A tryptophan on a beta strand is the most distinctive residue of this site, which otherwise consists largely of aliphatic side chains and strand backbone. The target is an inositol polyphosphate-related phosphatase domain-containing protein from flowering plants (Mesangiospermae), possibly a single domain of it, and the binder is a 64-residue minibinder. All structures and effects described here come from comparing computed models, and none has been measured.

Target sequence: MIWLGDLNYRMSLSYEDTRTLLEENDWDALLEKDQLIIEREAGRVFRGWKEGKISFAPTYKYTHNSDAYAGETVKSKKKRRTPAWCDRILWNGDGIEQLQYLRGESRFSDHRPVCSVFAVEVDANNVSSKIKRGYYSVTSRMGNDKPTLTQRHVLCEPSS

Starting binder sequence: MEIIIKDLDDDSTIKIDLDDKSENIFIEIKDGTLEIIIFRKDGTIKKDFKKKLKGKRFLIIFKF

Here is the predicted structure of the unmutated complex.
Amino acid sequence: MIWLGDLNYRMSLSYEDTRTLLEENDWDALLEKDQLIIEREAGRVFRGWKEGKISFAPTYKYTHNSDAYAGETVKSKKKRRTPAWCDRILWNGDGIEQLQYLRGESRFSDHRPVCSVFAVEVDANNVSSKIKRGYYSVTSRMGNDKPTLTQRHVLCEPSS
Amino acid sequence: MEIIIKDLDDDSTIKIDLDDKSENIFIEIKDGTLEIIIFRKDGTIKKDFKKKLKGKRFLIIFKF
Repeated sequence: MIWLGDLNYRMSLSYEDTRTLLEENDWDALLEKDQLIIEREAGRVFRGWKEGKISFAPTYKYTHNSDAYAGETVKSKKKRRTPAWCDRILWNGDGIEQLQYLRGESRFSDHRPVCSVFAVEVDANNVSSKIKRGYYSVTSRMGNDKPTLTQRHVLCEPSS
Repeated sequence: MEIIIKDLDDDSTIKIDLDDKSENIFIEIKDGTLEIIIFRKDGTIKKDFKKKLKGKRFLIIFKF
């Protein structure tokens, strides 16, 4: 299972403190205050789901056609947007490997695009021609002595 | 937004192109069937489509 999009999770950090860490390029310190990670680690959302390490700057909110975050131009009593990783991808289940989790630099939006690549292998334990394709010669799945709960969900339906 | 699903066993490709960045997407492979559910911002289902898969090995590429 894979879930993605603008999940609208924010930072549990003030605008000013967020800007300070951004200027230092300290993504690890910022990620400690990311609301999705906090809530997921507390078991309140996405229980049993995984996310790859984010090694890029927050994707939201930018001024259009600019590398500047929109909050830099706060003037009237408008609420300014604290920069945040709104755009996320998570997965749950065996046989799923994230190969890339990156940010694009297109400036045409108030978001930066997120790019990701996944390799997915649906239960191959019953494959008889394991060597013929070369892909099956790397069969670490032979070390699995019992199905996981996720594997049972995937396998329970192939009874056809 | 763009999703590309490549079947590595069948050399076939499914491409999904969405204009609305506020949409959330759920993807599941179950019983040899790909299901993709597209949610509107309000959490309602915009689209739910299913396709039988021929292979067992895939690359899934996301650009959103």

The binder meets the target through backbone hydrogen bonds from two strands. Its third strand pairs with target Ile2 and Leu4, while binder Asn24, Phe26 and the nearby Phe39 gather around the tryptophan, target Trp3. Its sixth strand runs along target Val114 to Val120, placing binder Phe62 and Phe64 against target Leu4 and Ile89. Each candidate is compared with the parent sequence, meaning the best design so far. Edits always refer to binder residues.

The first candidate combines Lys21Tyr and Ile29Gly. Lys21 lies in a loop with no persistent target contact, and Ile29, in the third strand, rests on target Val122. In complex with the target, the pair is predicted to reduce affinity, and it is set aside. The binder shifts, Tyr21 reaches target His111, and Gly29 loses the contact with Val122. Glycine removes a hydrophobic side chain and tends to destabilize strands, which makes it a plausible cause, although the edits are not tested separately.

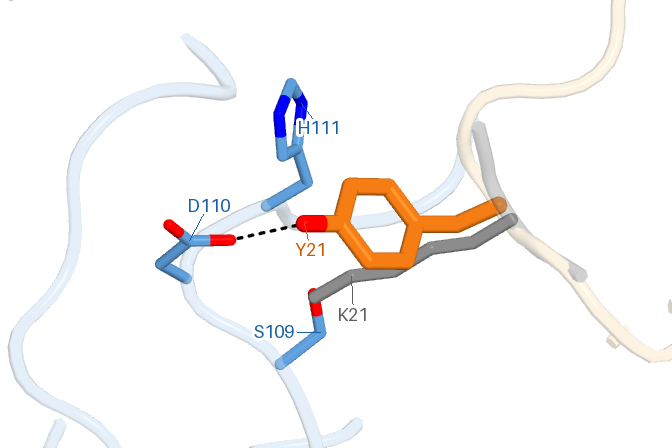
Lys21Tyr near target Ser109, Asp110 and His111, with the old side chain gray, the new one orange and target residues blue. In every panel, a dashed line is a polar contact in that particular model; the text goes by what most predictions agree on, which may be fewer bonds.

The next candidate carries Phe39Tyr, in the fourth strand, where the phenylalanine lies against target Trp3. Set against the parent sequence, it is modelled as an equivalent binder and is not kept. Tyr39 holds the same contact in a shifted pose. The ring probably does the work, with the added hydroxyl contributing little.

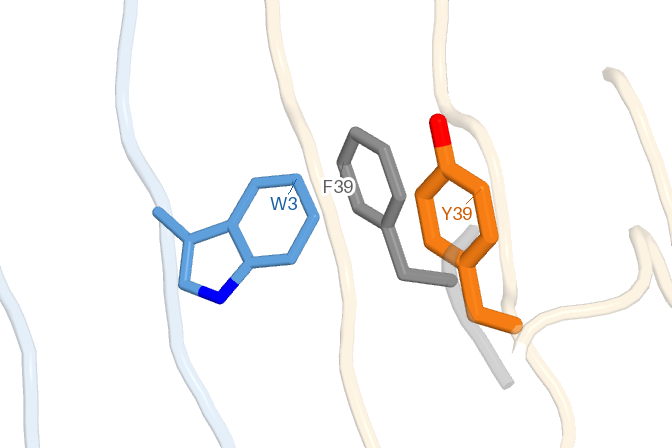
Phe39Tyr beside target Trp3.

Phe26Trp enlarges a third-strand ring that touches target Met1, Trp3 and Trp49. The prediction flags a possible affinity loss, so Phe26 stays. Trp26 keeps those neighbors and adds target Pro147, but the binder moves and its Phe64 loses touch with target Asp87. In this sequence, accommodating the larger ring may cost more elsewhere than it gains locally.

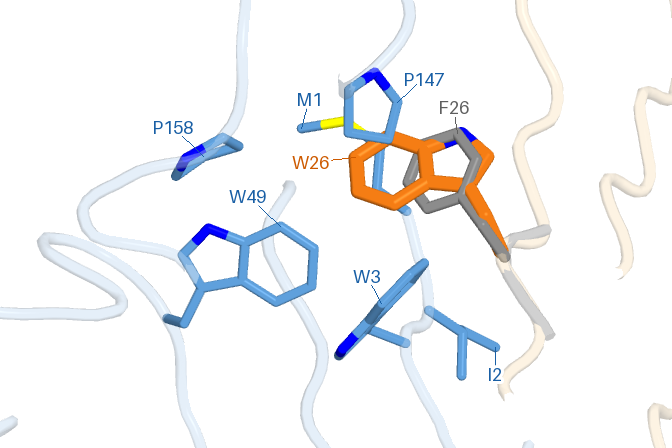
Phe26Trp among target Met1, Trp3, Trp49 and Pro147.

Ile60Pro alters a sixth-strand residue that forms a backbone hydrogen bond with target Phe118 and leans on target Val120. In short, predicted binding is likely unchanged, and the edit is dropped. The pose adjusts, with Pro60 retaining both interactions and also packing against Phe118. Proline lacks an amide hydrogen and usually disrupts strands, but its carbonyl can still accept a hydrogen bond, which may explain the tolerance.

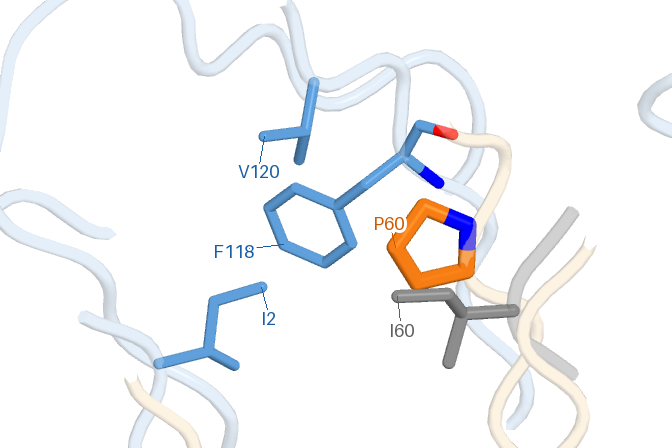
Ile60Pro with target Ile2, Phe118 and Val120.

Further along that strand, Lys63Phe replaces a lysine lying against target Cys115. For binding to the target, the edit is computed to be neutral, and Lys63 remains. After a shift in pose, Phe63 touches target Pro113 as well as Cys115. The hydrocarbon portion of lysine may already cover this surface adequately.

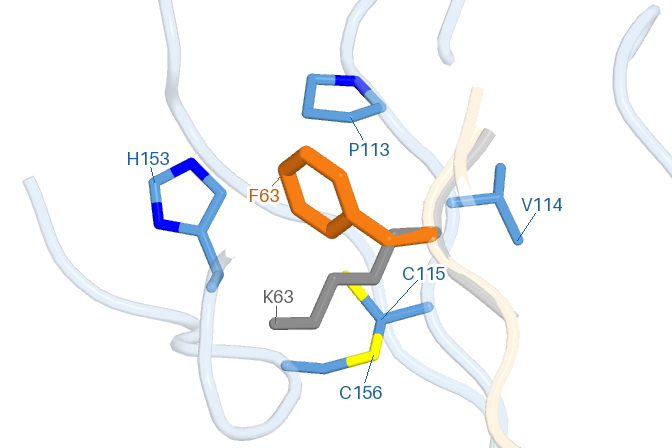
Lys63Phe near target Pro113, Val114 and Cys115.

Glu28Asp shortens an acidic side chain in the third strand, where it contacts target Met1. In the modelled complex this is an affinity-enhancing change, and the candidate becomes the parent sequence. Asp28 still contacts Met1, and the binder settles into a different position. A shorter side chain may let the strand seat more comfortably, but the contacts do not explain the gain.

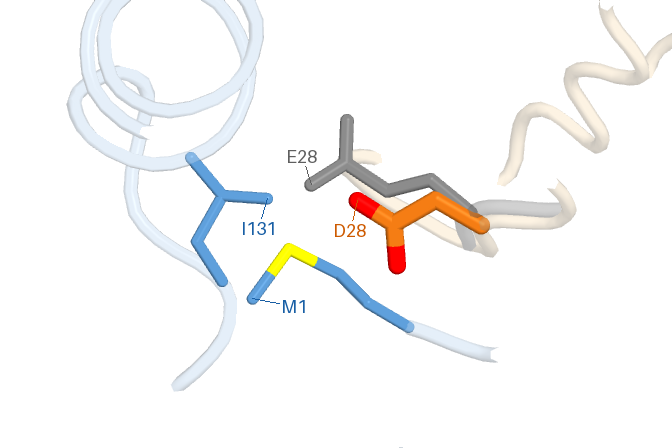
Glu28Asp with target Met1 and Ile131.

On this new background, Phe26Trp is paired with Asp31Gln. Phe26 touches target Met1, Trp3 and Trp49, and Asp31, in a loop, lies against target Lys132. The candidate is expected to bind about as well as the parent sequence, and neither edit is retained. Trp26 exchanges Trp49 for target Pro147, while Gln31 contacts target Ala124 instead of Lys132. The earlier penalty seen with tryptophan is absent, but either Asp28 or Gln31 could account for that.

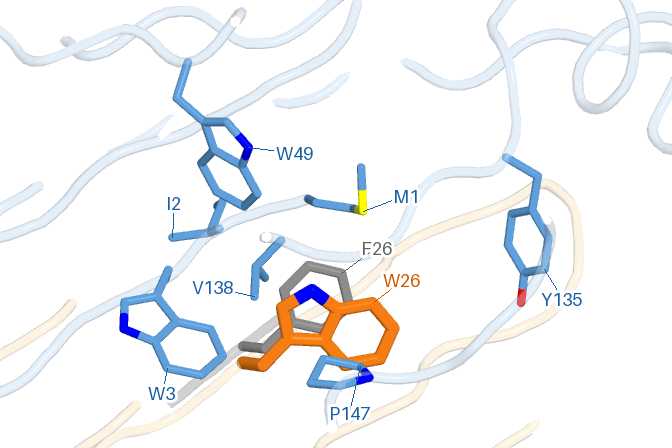
Phe26Trp with target Met1, Trp3, Trp49 and Pro147.

Asn24Gln lengthens a third-strand amide that rests on target Trp3. The models mark it as possibly having no effect on affinity, and Asn24 stays. Gln24 hydrogen-bonds to Trp3 and touches target Leu7. As the pose shifts, binder Glu23 gains a backbone hydrogen bond with target Asp6, bringing their negative charges close together. Repulsion may offset the new bonds, and exposed polar groups often gain little by trading water for a protein partner.

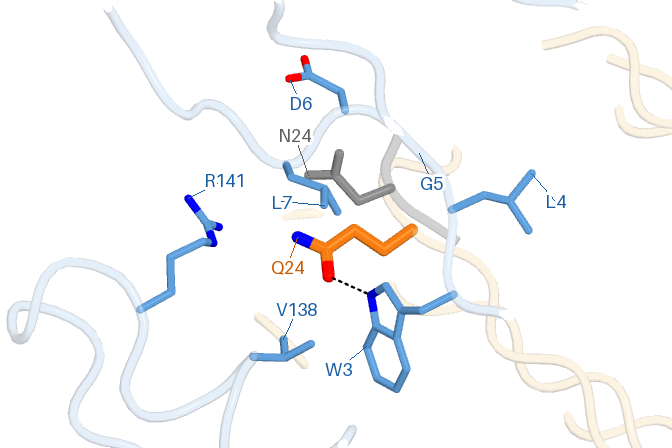
Asn24Gln beside target Trp3, Asp6 and Leu7.

Lys56Gln removes a charge from the loop before the sixth strand, where the backbone hydrogen-bonds to target Val122. The computed verdict is that binding probably does not change, and the parent sequence stands. Gln56 preserves the bond and, with the binder repositioned, packs against Val122 and target Ala124. A backbone interaction can plausibly survive many changes of side chain.

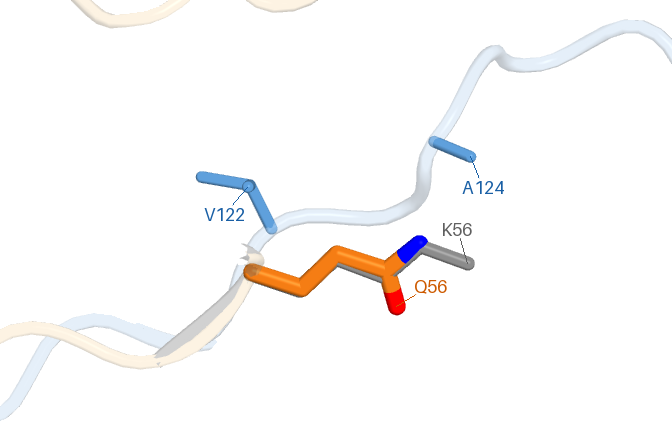
Lys56Gln near target Val122 and Ala124.

The next candidate trims two hydrophobic residues with Ile25Ala and Phe62Leu. Ile25 packs on target Leu4 and hydrogen-bonds to its backbone. Phe62 bonds to the backbone of target Ser116 and contacts Ile2, Leu4, Ile89, Ser116 and Phe118. Together the edits are predicted to be beneficial for binding, and both join Asp28 in the parent sequence.

Both backbone bonds persist. Ala25 still touches target Leu4, and Leu62 keeps Leu4, Ile89 and Phe118 while giving up packing against Ile2 and Ser116. The pose changes, and binder Met1 and Ile27 now reach Leu4 as well. Smaller side chains may allow the binder to close more snugly around this leucine, though neither edit can be credited alone.

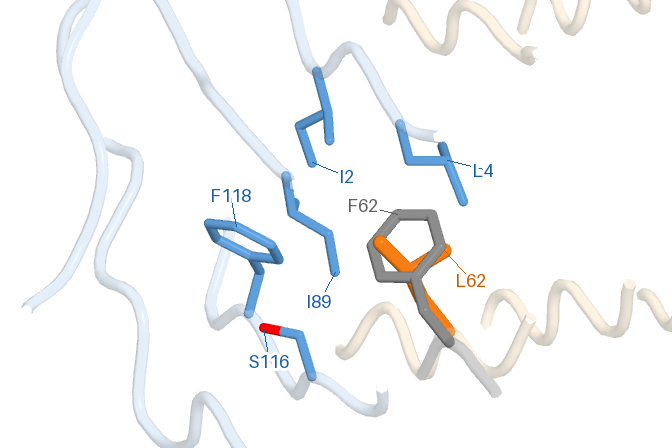
Phe62Leu among target Ile2, Leu4, Ile89, Ser116 and Phe118.

Asn24Gln now returns with Phe26Leu. In the parent sequence, Asn24 contacts target Trp3, and Phe26 contacts target Met1, Trp3, Trp49 and Arg133. For the modelled complex, the combination is affinity-neutral and is not carried forward. Gln24 hydrogen-bonds to Trp3 and the backbone of target Asp6 and touches target Leu7, while Leu26 keeps only Met1 and Trp3. The outer contacts of the phenylalanine may be dispensable, or the glutamine may compensate for them.

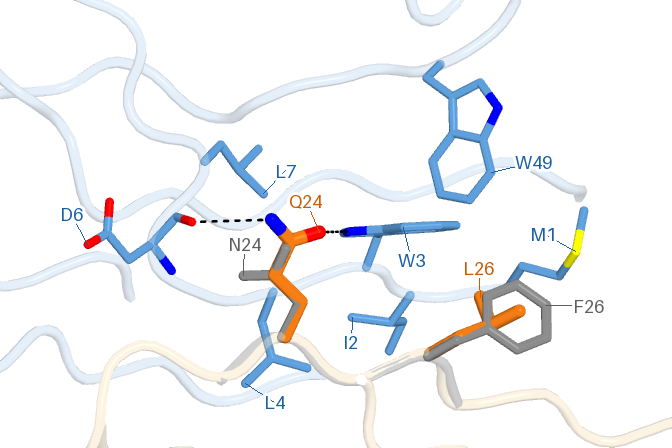
Asn24Gln and Phe26Leu with target Met1, Trp3, Asp6, Leu7 and Trp49.

Asn24Ser and Phe26Val shrink the same neighbors of target Trp3. Compared with the parent sequence, this candidate is predicted to be an equivalent binder, and it too is left behind. Ser24 only grazes target Trp3, Leu4, Gly5 and Leu7, and Val26 retains Met1 and Trp3. The binder shifts, and its Phe39 parts from Trp3. Extensive packing around the tryptophan therefore seems unnecessary, perhaps because strand pairing holds this region.

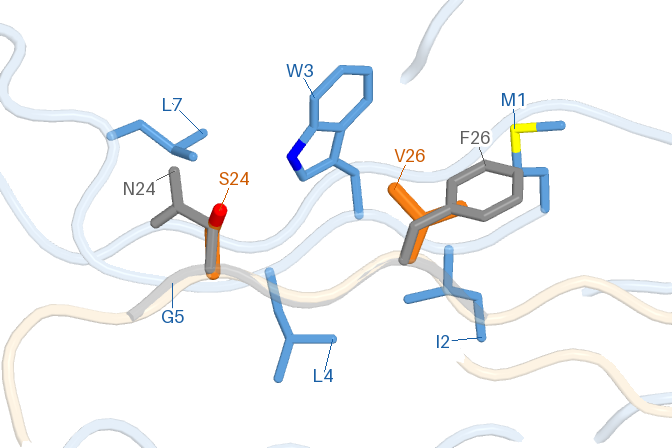
Asn24Ser and Phe26Val near target Met1, Trp3, Leu4 and Leu7.

Another candidate joins Asn24Gln, beside target Trp3, to Lys30Arg, at a third-strand lysine that touches target Ile131. The prediction suggests that affinity may be unaffected, so neither is adopted. In a shifted pose, Gln24 again bonds to Trp3 and the Asp6 backbone and contacts Leu7, while Arg30 finds no stable partner. The Ile131 contact appears minor, unless the glutamine masks its loss.

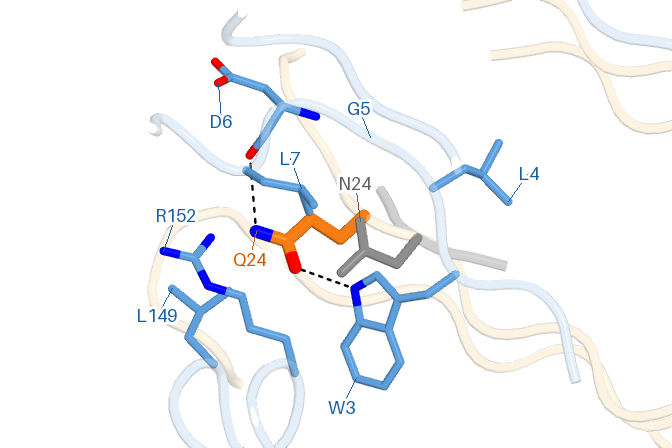
Asn24Gln with target Trp3, Asp6 and Leu7.

Lys56Asn revisits the loop lysine, which in this parent sequence both packs on target Val122 and bonds to its backbone. Briefly, the models point to no likely change in binding, and Lys56 stays. Asn56 maintains both interactions, and a shift brings binder Phe39 against target Leu149. As with glutamine, the result suggests that the positive charge is not needed here.

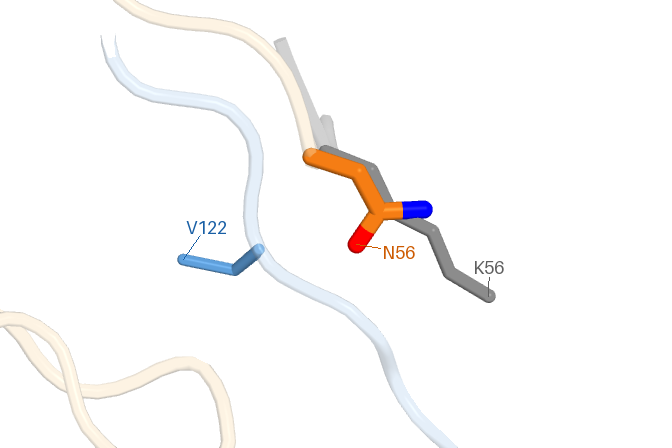
Lys56Asn beside target Val122.

Lys41Glu and Asp42Leu change adjacent loop residues, neither of which has a lasting contact with the target. Their predicted effect on binding is neutral, and they are discarded. The pose moves, but neither new side chain engages the target. This loop probably lies too far from the interface for its chemistry to matter much.

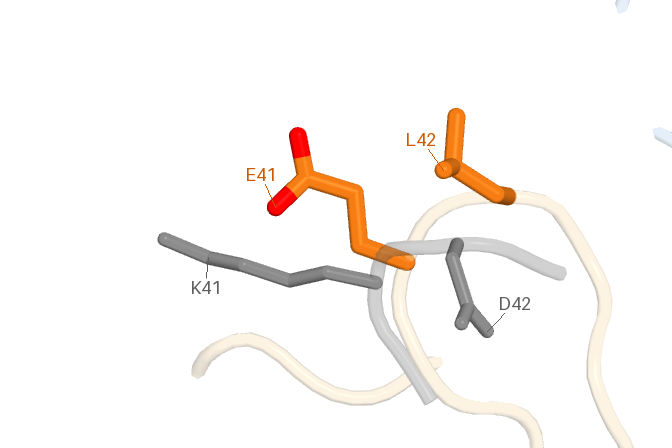
Lys41Glu and Asp42Leu, with no target residue close enough to be drawn.

Met1Leu and Lys30Leu introduce leucines where binder Met1 packs on target Leu4 and binder Lys30 touches target Ile131. In the modelled complex, this is a strongly affinity-reducing change, and the parent sequence is kept. Leu1 scarcely reaches Leu4, and Leu30 has no persistent contact. The binder shifts, so that its Ile27 also leaves Leu4 while its Asn24 meets target Gly5. Since Arg30 lost the Ile131 contact without an evident penalty, loosened packing around Leu4 is the likelier cause, although neither leucine is tested alone.

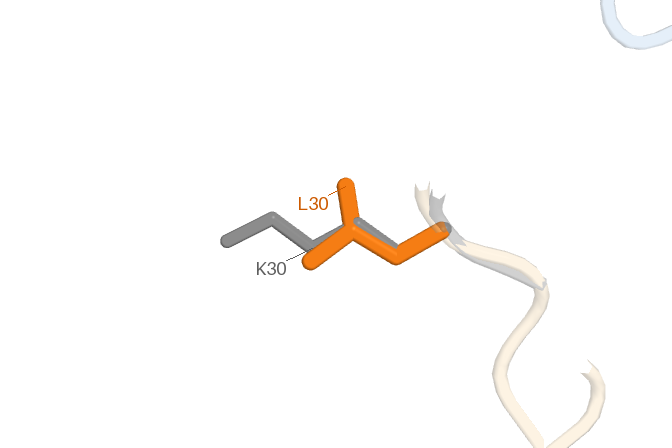
Lys30Leu, with no target residue near enough to be shown.

The best design overall carries Ile25Ala, Glu28Asp and Phe62Leu. It is predicted to bind better than the starting sequence, and its interface is modelled with confidence.

Final binder sequence: MEIIIKDLDDDSTIKIDLDDKSENAFIDIKDGTLEIIIFRKDGTIKKDFKKKLKGKRFLIILKF

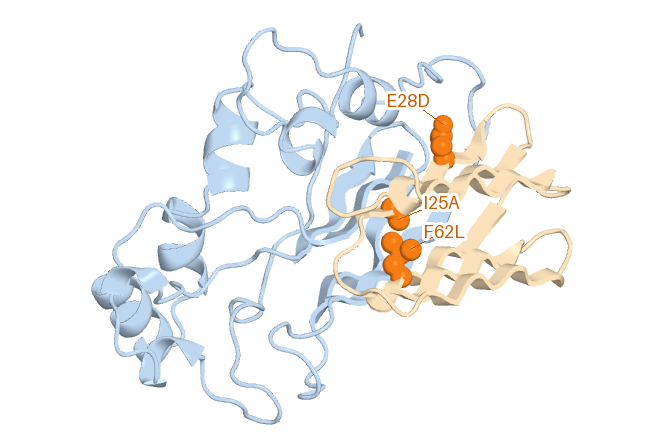
The final complex, with the target pale blue, the binder pale orange and the side chains that differ from the start as orange spheres.

For this target, the predictions favor a binder that pairs backbone with backbone along two edges: binder residues 25 and 27 with target Leu4 and Ile2, and binder residues 56, 58, 60, 62 and 64 with target Val122, Val120, Phe118, Ser116 and Val114. Between them, target Leu4 appears to want close hydrophobic packing. The favored arrangement combines alanine at binder position 25 and leucine at 62 with Met1, Ile27 and Phe64, the last two untested by any edit. At position 28, aspartate is preferred to glutamate.

Around target Trp3 the models are more permissive. Binder position 26 accepts phenylalanine, or leucine or valine alongside an edit at 24. Position 24 takes a small or medium polar residue, and position 39 either phenylalanine or tyrosine. Extra contacts from positions 24, 56 and 63 bring no predicted gain. The predictions argue against tryptophan at 26, which never helps, against glycine at 29 combined with tyrosine at 21, and most strongly against leucines at both 1 and 30, a pairing that loosens the modelled hold on target Leu4.